# Nanobody substitutions against toxin ParE1/3/4

The target is toxin ParE1/3/4 from Alphaproteobacteria.

Target sequence: MKLRYSRGALADLEEIFSYIARDNPRAAARLVERIERVSSLIADQPYIGMVTRNARVRRFPIGNYLIVYEIDVDEVIIQYVRHGARRRPWEGER

Starting nanobody, numbered sequentially along the chain: QVQLQESGGGLVQPGGSLRLSCAASGSVSGISFMGWYRQAPGKQRELVAAILTSGIIYYADSVKGRFTISRDNAKNTVYLQMNSLKPEDTAVYYCTAWISATDIQYWGQGTQVTVSS

Computed backbone of the complex, before any changes:
Amino acid sequence: MKLRYSRGALADLEEIFSYIARDNPRAAARLVERIERVSSLIADQPYIGMVTRNARVRRFPIGNYLIVYEIDVDEVIIQYVRHGARRRPWEGER
Amino acid sequence: QVQLQESGGGLVQPGGSLRLSCAASGSVSGISFMGWYRQAPGKQRELVAAILTSGIIYYADSVKGRFTISRDNAKNTVYLQMNSLKPEDTAVYYCTAWISATDIQYWGQGTQVTVSS
Repeated sequence: MKLRYSRGALADLEEIFSYIARDNPRAAARLVERIERVSSLIADQPYIGMVTRNARVRRFPIGNYLIVYEIDVDEVIIQYVRHGARRRPWEGER
Repeated sequence: QVQLQESGGGLVQPGGSLRLSCAASGSVSGISFMGWYRQAPGKQRELVAAILTSGIIYYADSVKGRFTISRDNAKNTVYLQMNSLKPEDTAVYYCTAWISATDIQYWGQGTQVTVSS
């Protein structure tokens, strides 16, 4: 399937990168690369993620992060990248 | 090996604009990100903006909303559009490219940006 990132997912990745890159830009880049590689795997195998209440939405864990994605007709859409089940440290109190 | 060729620095008044360019050549496959660092006198080099191969973009808080990074994949060239320049943006700006597989970071020679009345 095609792979697309929502504006929200791009913002999440930028915020994750910014949070880590303050101290370690290379580690930040490696994490984003890992998320991108796993996202490509999800596009090849869309049903490997955990089901949610929404039949079109699934979640896939990567370390301390969770990829939330939607399966649409011809594409997988990465909707969010969030910190596990815990508060997202880069968002503050949104 | 990767070679980086920078251009576009100069002297500009506060509120002005400049556009930096950086062309990568050599073994450019495997570049994981390209970006710009800057170093003001007496300060440590800081990451200003970066663009990953996938198009994911980072900006330092101090430049967000004023600077725009972009990439021309066909030319292996990144650009930094710098608008609303302030005296505190005065620095040597360095292009960088990083290859995660080898953990080697390449640097340009630097281009001076001076924002002064």

All structures and binding outcomes here come from computation, and none has been measured.

## 1. W98Y

In this binder, W98Y is predicted to boost binding greatly. The CDR3 tryptophan lies against target R26, A29 and R30. Tyrosine keeps the packing on R26 and A29 and hydrogen-bonds to R30, while CDR2 gains contacts with target F17, A21 and A29. A smaller ring with a hydroxyl seems to suit this arginine-lined patch. This candidate becomes the template.

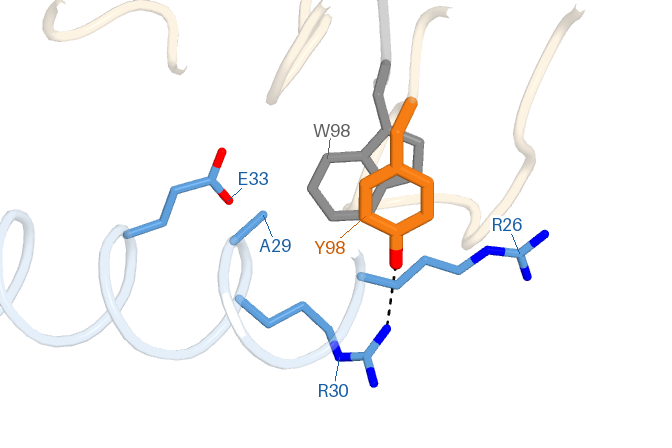
W98Y near target R26, A29, R30 and E33, with the old side chain gray, the new one orange and target residues blue. In every panel, a dashed line is a polar contact in that particular model; the text goes by what most predictions agree on, which may be fewer bonds.

## 2. F33D/Y98Q

The F33D/Y98Q variant's affinity is estimated to be far below the template's. In the template, CDR1's F33 rests on target P25 and A29, and Y98 engages R26, A29 and R30. The candidate has no reliable pose. Losing both rings probably removes too much packing, and aspartate is a poor partner for proline and alanine.

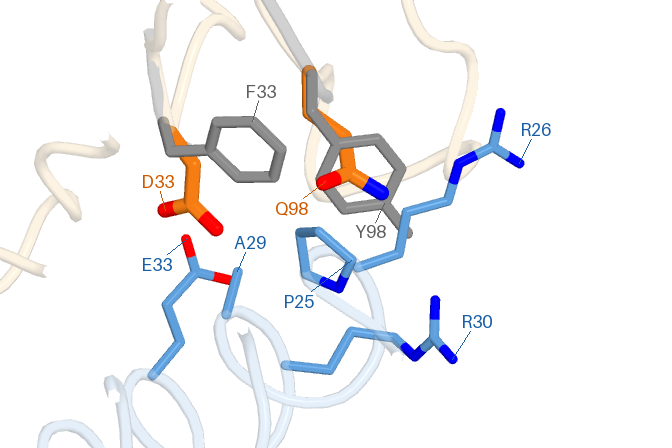
F33D/Y98Q laid onto the template's pose, near target P25, R26, A29 and R30.

## 3. F33V/S100H/D103L

With F33V/S100H/D103L, the binder is expected to grip the target much more weakly. It cannot be placed with confidence. Valine shortens the reach toward target P25 and A29, histidine replaces CDR3's serine bonded to target E33, and leucine cannot reproduce D103's salt bridges to target R26 and R30. Any of these could contribute.

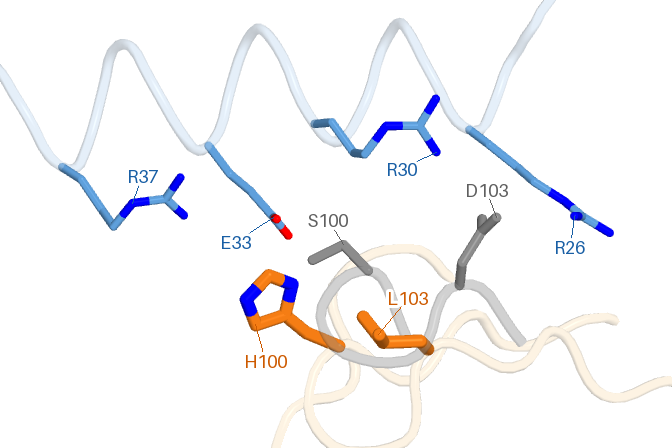
S100H and D103L laid onto the template's pose, near target R26, R30, E33 and R37.

## 4. I104T/Q105E

My read on the prediction for I104T/Q105E is a large loss in affinity. CDR3 position 104 makes no lasting target contact with either side chain. Q105 hydrogen-bonds to target R26, whereas glutamate merely rests against it, forming no salt bridge despite the opposite charge. Binder L52 and Y58 also lose target A29 and R22, respectively. The missing hydrogen bond may matter, though I104T could act indirectly.

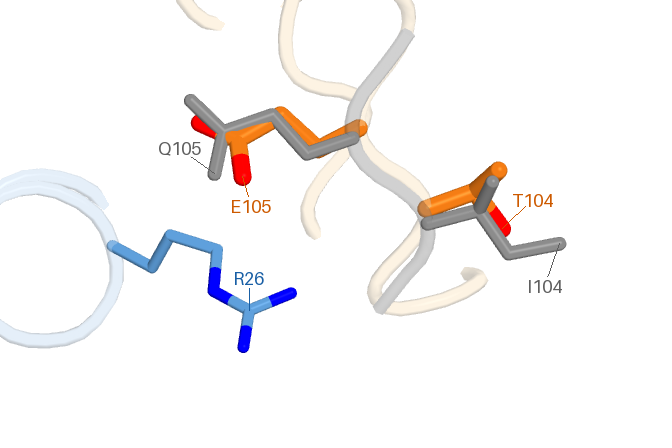
I104T/Q105E beside target R26.

## 5. Y58S

Y58S is predicted to reduce binding. This CDR2 tyrosine covers target F17, S18, A21 and R22. Serine keeps F17 and S18 and hydrogen-bonds to the latter, but no longer reaches A21 or R22, and framework L47 loses target P25. Apparently the new bond cannot repay the ring's broad coverage.

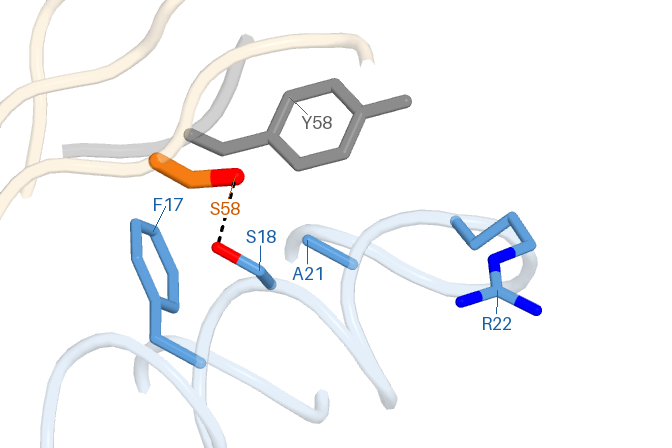
Y58S near target F17, S18, A21 and R22.

## 6. T53R/I99N/S100K

Affinity for T53R/I99N/S100K is estimated to exceed the template's. S100 offers target E33 a hydrogen bond. Lysine makes that a salt bridge, lies along target R30 and bonds to it through the backbone, though it brings a like charge near target R37. CDR2's R53 only grazes E33, and position 99 still has no stable contact. Binder L52 gains E33, while F33 and Y98 lose target A29.

Lysine is the likeliest contributor, but it is not tested alone. All three substitutions enter the template.

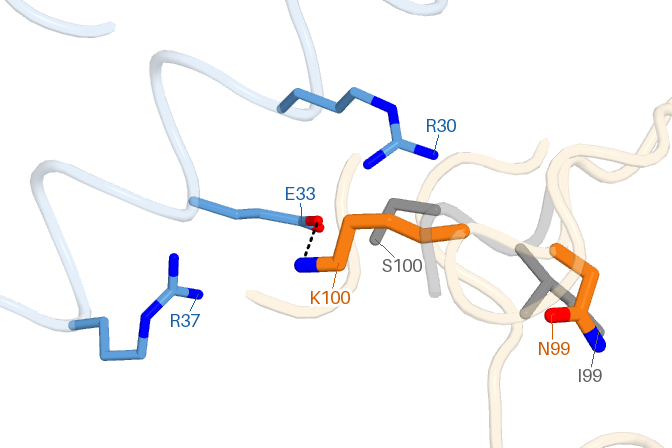
I99N and S100K near target R30, E33 and R37.

## 7. I57L/K100S

With I57L/K100S, the modelled grip is much weaker. Restoring serine trades the salt bridge to target E33 for a hydrogen bond and gives up the R30 contacts. In CDR2, I57 brushes target E14, F17 and S18, while leucine brushes only E14. Binder A50 loses target F17 and L52 loses A29, although D103 regains its salt bridge to R26. This fits a useful role for lysine, but I57L may share the blame.

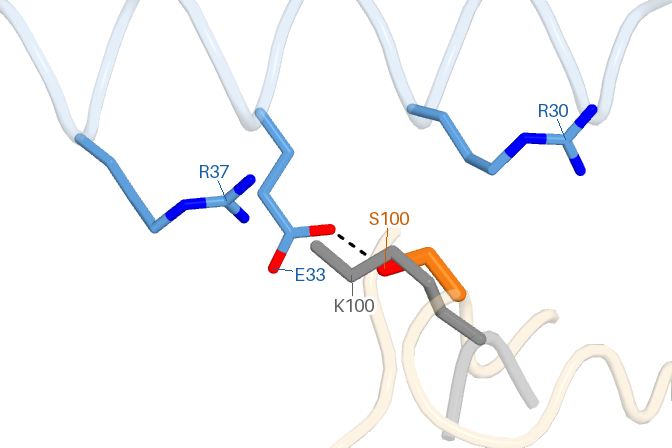
K100S near target R30, E33 and R37.

## 8. S32I/L52V/Y98L

I read S32I/L52V/Y98L as a steep loss in predicted affinity. No convincing pose emerges. In the template, CDR1's S32 hydrogen-bonds to target E33 and Y98 to R30, and neither new side chain can do that. Valine also shortens CDR2's L52, which nestles among target F17, A29, V32 and E33. These effects cannot be separated.

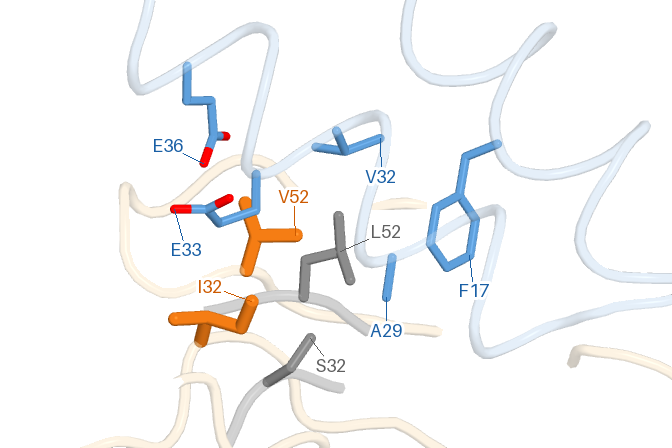
S32I and L52V near target F17, A29, V32 and E33.

## 9. L52I/I56T/Y98R

L52I/I56T/Y98R is predicted to weaken binding sharply. The pose is too uncertain to read. Isoleucine moves the branch point at 52, threonine makes position 56 smaller and more polar against target L13, E14 and F17, and arginine at 98 would face target R26 and R30. Poorer packing and charge repulsion are both plausible.

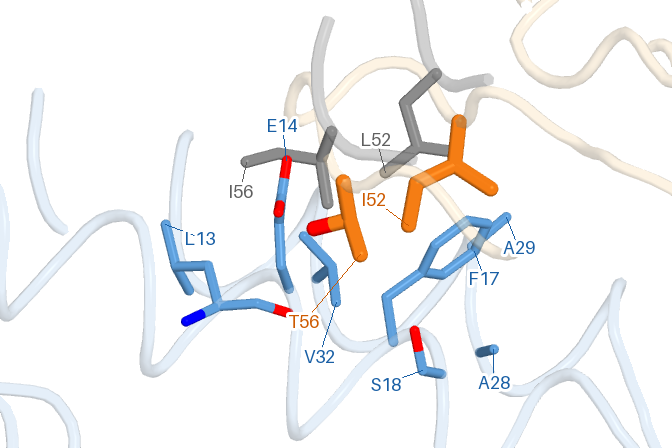
L52I and I56T laid onto the template's pose, near target L13, E14, F17, A29 and V32.

## 10. L52Y/Y58H

The estimated affinity of L52Y/Y58H falls well short of the template's. Again there is no dependable pose. Tyrosine may be too bulky for leucine's place beside target F17 and V32, while histidine offers less surface to the stretch from F17 to R22.

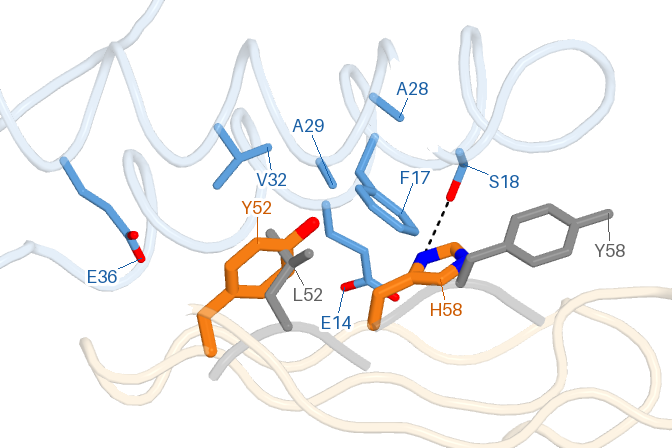
L52Y/Y58H near target F17, S18, A29 and V32.

## 11. F33W/I56L/Q105A

With F33W/I56L/Q105A, the binder should hold the target far less well, by the prediction. Its placement is unresolved. Tryptophan enlarges the ring that now sits on target P25 and R26, leucine reshapes the contact with L13, E14 and F17, and alanine removes Q105's hydrogen bond to R26. Staying hydrophobic at 33 and 56 is not enough in this combination.

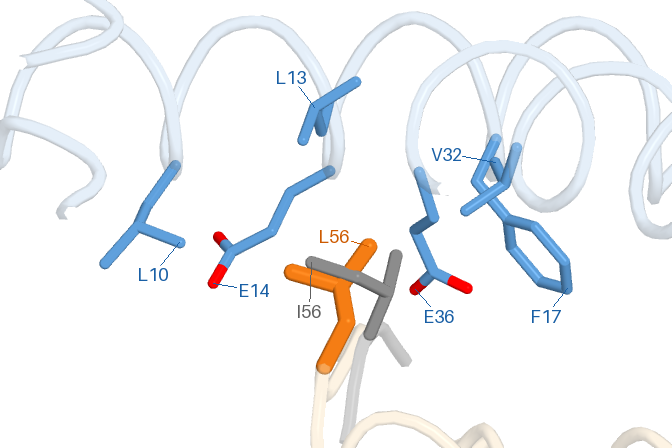
I56L near target L13, E14 and F17.

## 12. S32R/F33Y/Q105W

For S32R/F33Y/Q105W, I read the prediction as a major drop in affinity. The candidate yields no trustworthy pose. Large side chains replace S32 and Q105, the hydrogen-bond partners of target E33 and R26, while the ring on target P25 and R26 gains a hydroxyl. The result cannot be pinned on any one substitution.

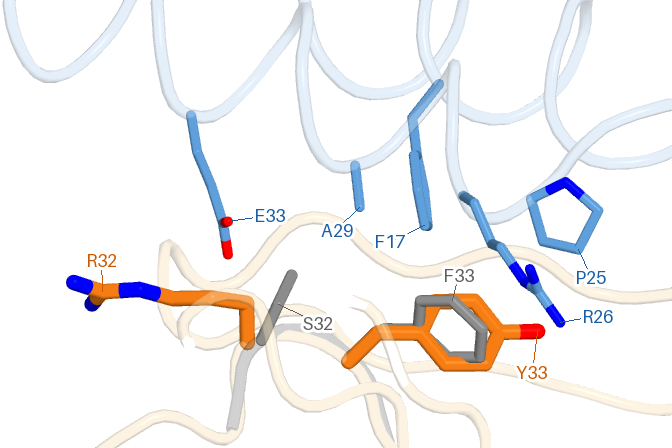
S32R and F33Y laid onto the template's pose, near target P25, R26, A29 and E33.

## 13. I57L/Y58W

I57L/Y58W greatly reduces predicted binding. No pose is well defined. I57 has only glancing contacts, so a wider ring fitting badly along target F17, S18, A21 and R22 is a tempting explanation. However, I57L also appears in candidate 7 and could be harmful itself.

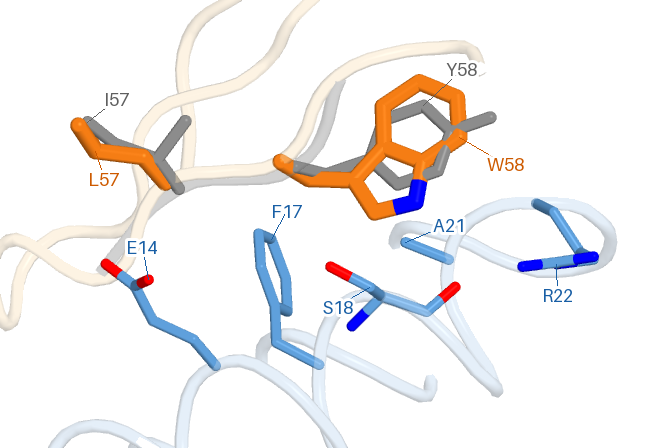
I57L/Y58W laid onto the template's pose, near target F17, S18, A21 and R22.

## 14. Q105S

The Q105S variant's computed affinity is much lower than the template's. This substitution alone leaves the binder without a reliable pose. Serine is probably too short to replace glutamine's hydrogen bond to target R26. Changes at 105 could therefore also account for candidates 4, 11 and 12.

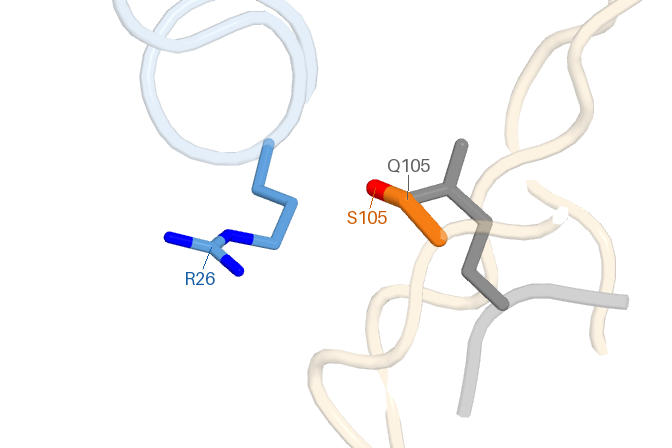
Q105S beside target R26.

## 15. I56R/I57S

With I56R/I57S, the expected grip is far poorer. The pose is uncertain. Arginine might in principle pair with target E14, but it puts a charge where I56 meets the nonpolar L13 and F17. I suspect that matters more than the light contacts at 57, though neither substitution is isolated.

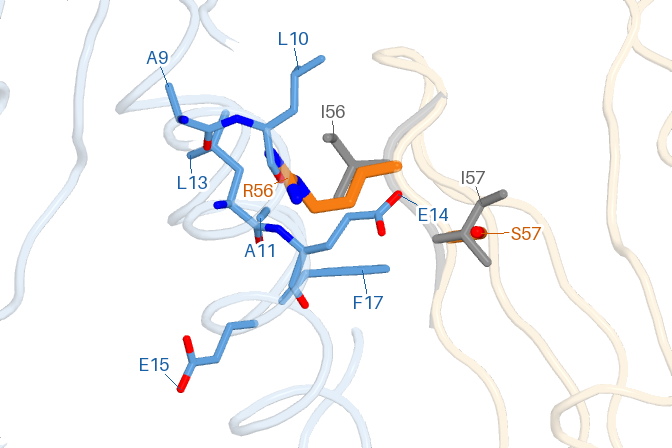
I56R/I57S laid onto the template's pose, near target L10, L13, E14 and F17.

## 16. S32R

My read on S32R alone is a large predicted loss in affinity. Serine hydrogen-bonds to target E33, and although arginine complements that charge, no credible pose results. It may be too long for the site, or repelled by binder K100, which already pairs with E33. This substitution could by itself explain candidate 12.

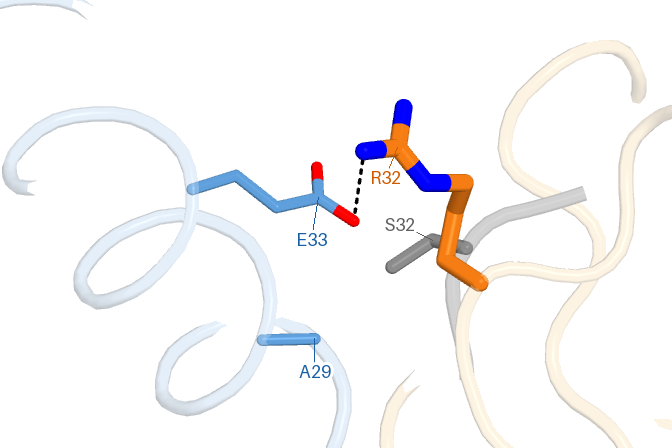
S32R near target A29 and E33.

## 17. F33Y/I57A

In this binder, F33Y/I57A is predicted to strengthen binding. Tyrosine keeps phenylalanine's packing on target P25 and R26 and recovers A29, with no hydrogen bond evident. Alanine at 57 still grazes target F17 and S18 but drops E14. The broader ring contact may explain the gain, although trimming 57 could also help. Both substitutions join the template.

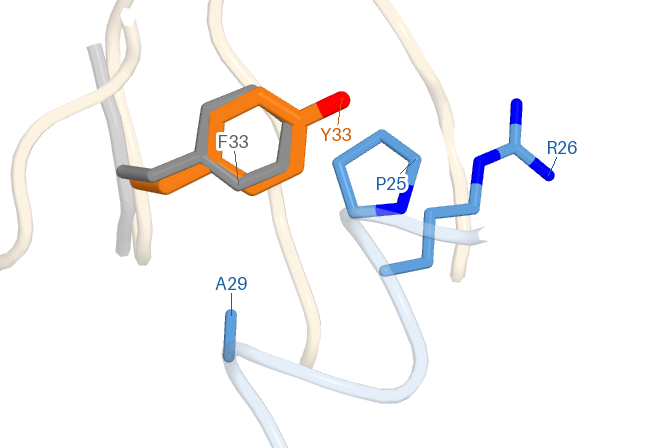
F33Y near target P25, R26 and A29.

## 18. A57F/Y58V/Q105Y

Affinity for A57F/Y58V/Q105Y is estimated to be far lower than the template's. The binder shifts on the target. F57 only skims target E14, and V58 meets E14 and F17 but abandons S18, A21 and R22. Y105 lies on target P25, R26 and A29 without glutamine's hydrogen bond, while binder Y33 moves from P25 and R26 to F17. Framework Y37 and R45 take over target P25 from L47. The new contacts apparently do not replace the old ones.

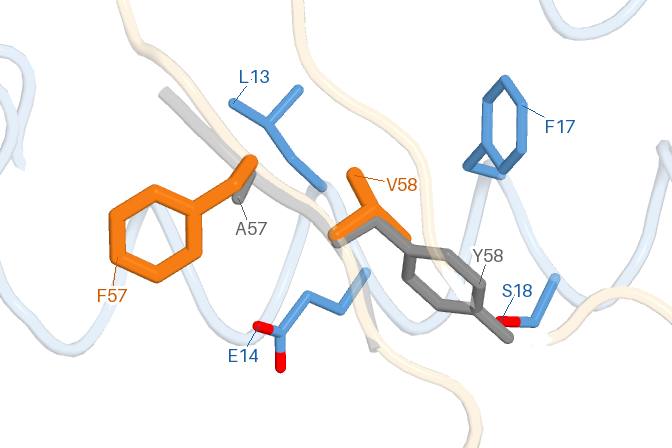
A57F and Y58V near target L13, E14, F17 and S18, with the template laid onto the new pose.

## What this target wants

The best design is candidate 17, which carries F33Y/T53R/I57A/W98Y/I99N/S100K. It has a confidently modelled interface and is predicted to bind far better than the starting nanobody.

Final sequence: QVQLQESGGGLVQPGGSLRLSCAASGSVSGISYMGWYRQAPGKQRELVAAILRSGIAYYADSVKGRFTISRDNAKNTVYLQMNSLKPEDTAVYYCTAYNKATDIQYWGQGTQVTVSS

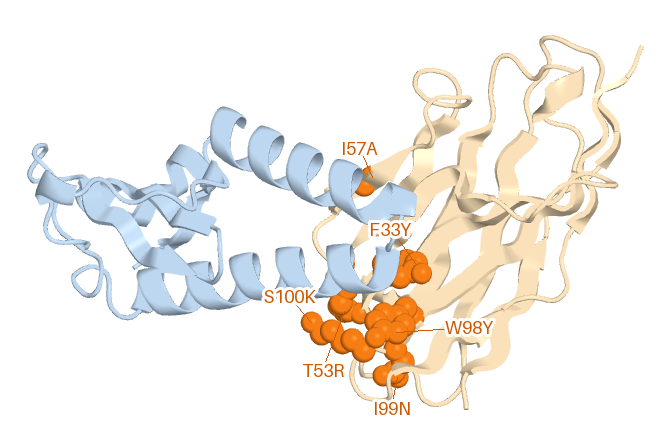
The final complex, with the target pale blue, the binder pale orange and side chains that differ from the start as orange spheres.

On the target's helical surface around L13, F17, A29 and V32, the predictions favor nonpolar packing from binder A50, L52 and I56. Binder Y58 supplies a ring spanning target F17 to R22, and Y33 another over P25, R26 and A29, with framework L47 also on P25.

The target's charged residues appear to need polar partners of the right reach. Binder Y98 hydrogen-bonds to R30 and D103 forms a salt bridge with it. Q105 bonds to R26, S32 and K100 engage E33, and S54 bonds to E36. Single substitutions support Y98, Y58, Q105 and S32 most directly, while the other preferences rest on combined changes or contacts alone.

The predictions argue against shrinking Y58 or Q105, enlarging S32, and, less certainly, reshaping L52 or I56. They also discourage adding a charge simply because its opposite is nearby: arginine at 32 and glutamate at 105 both appear in much weaker candidates, whereas lysine at 100 actually reaches its partner in the model.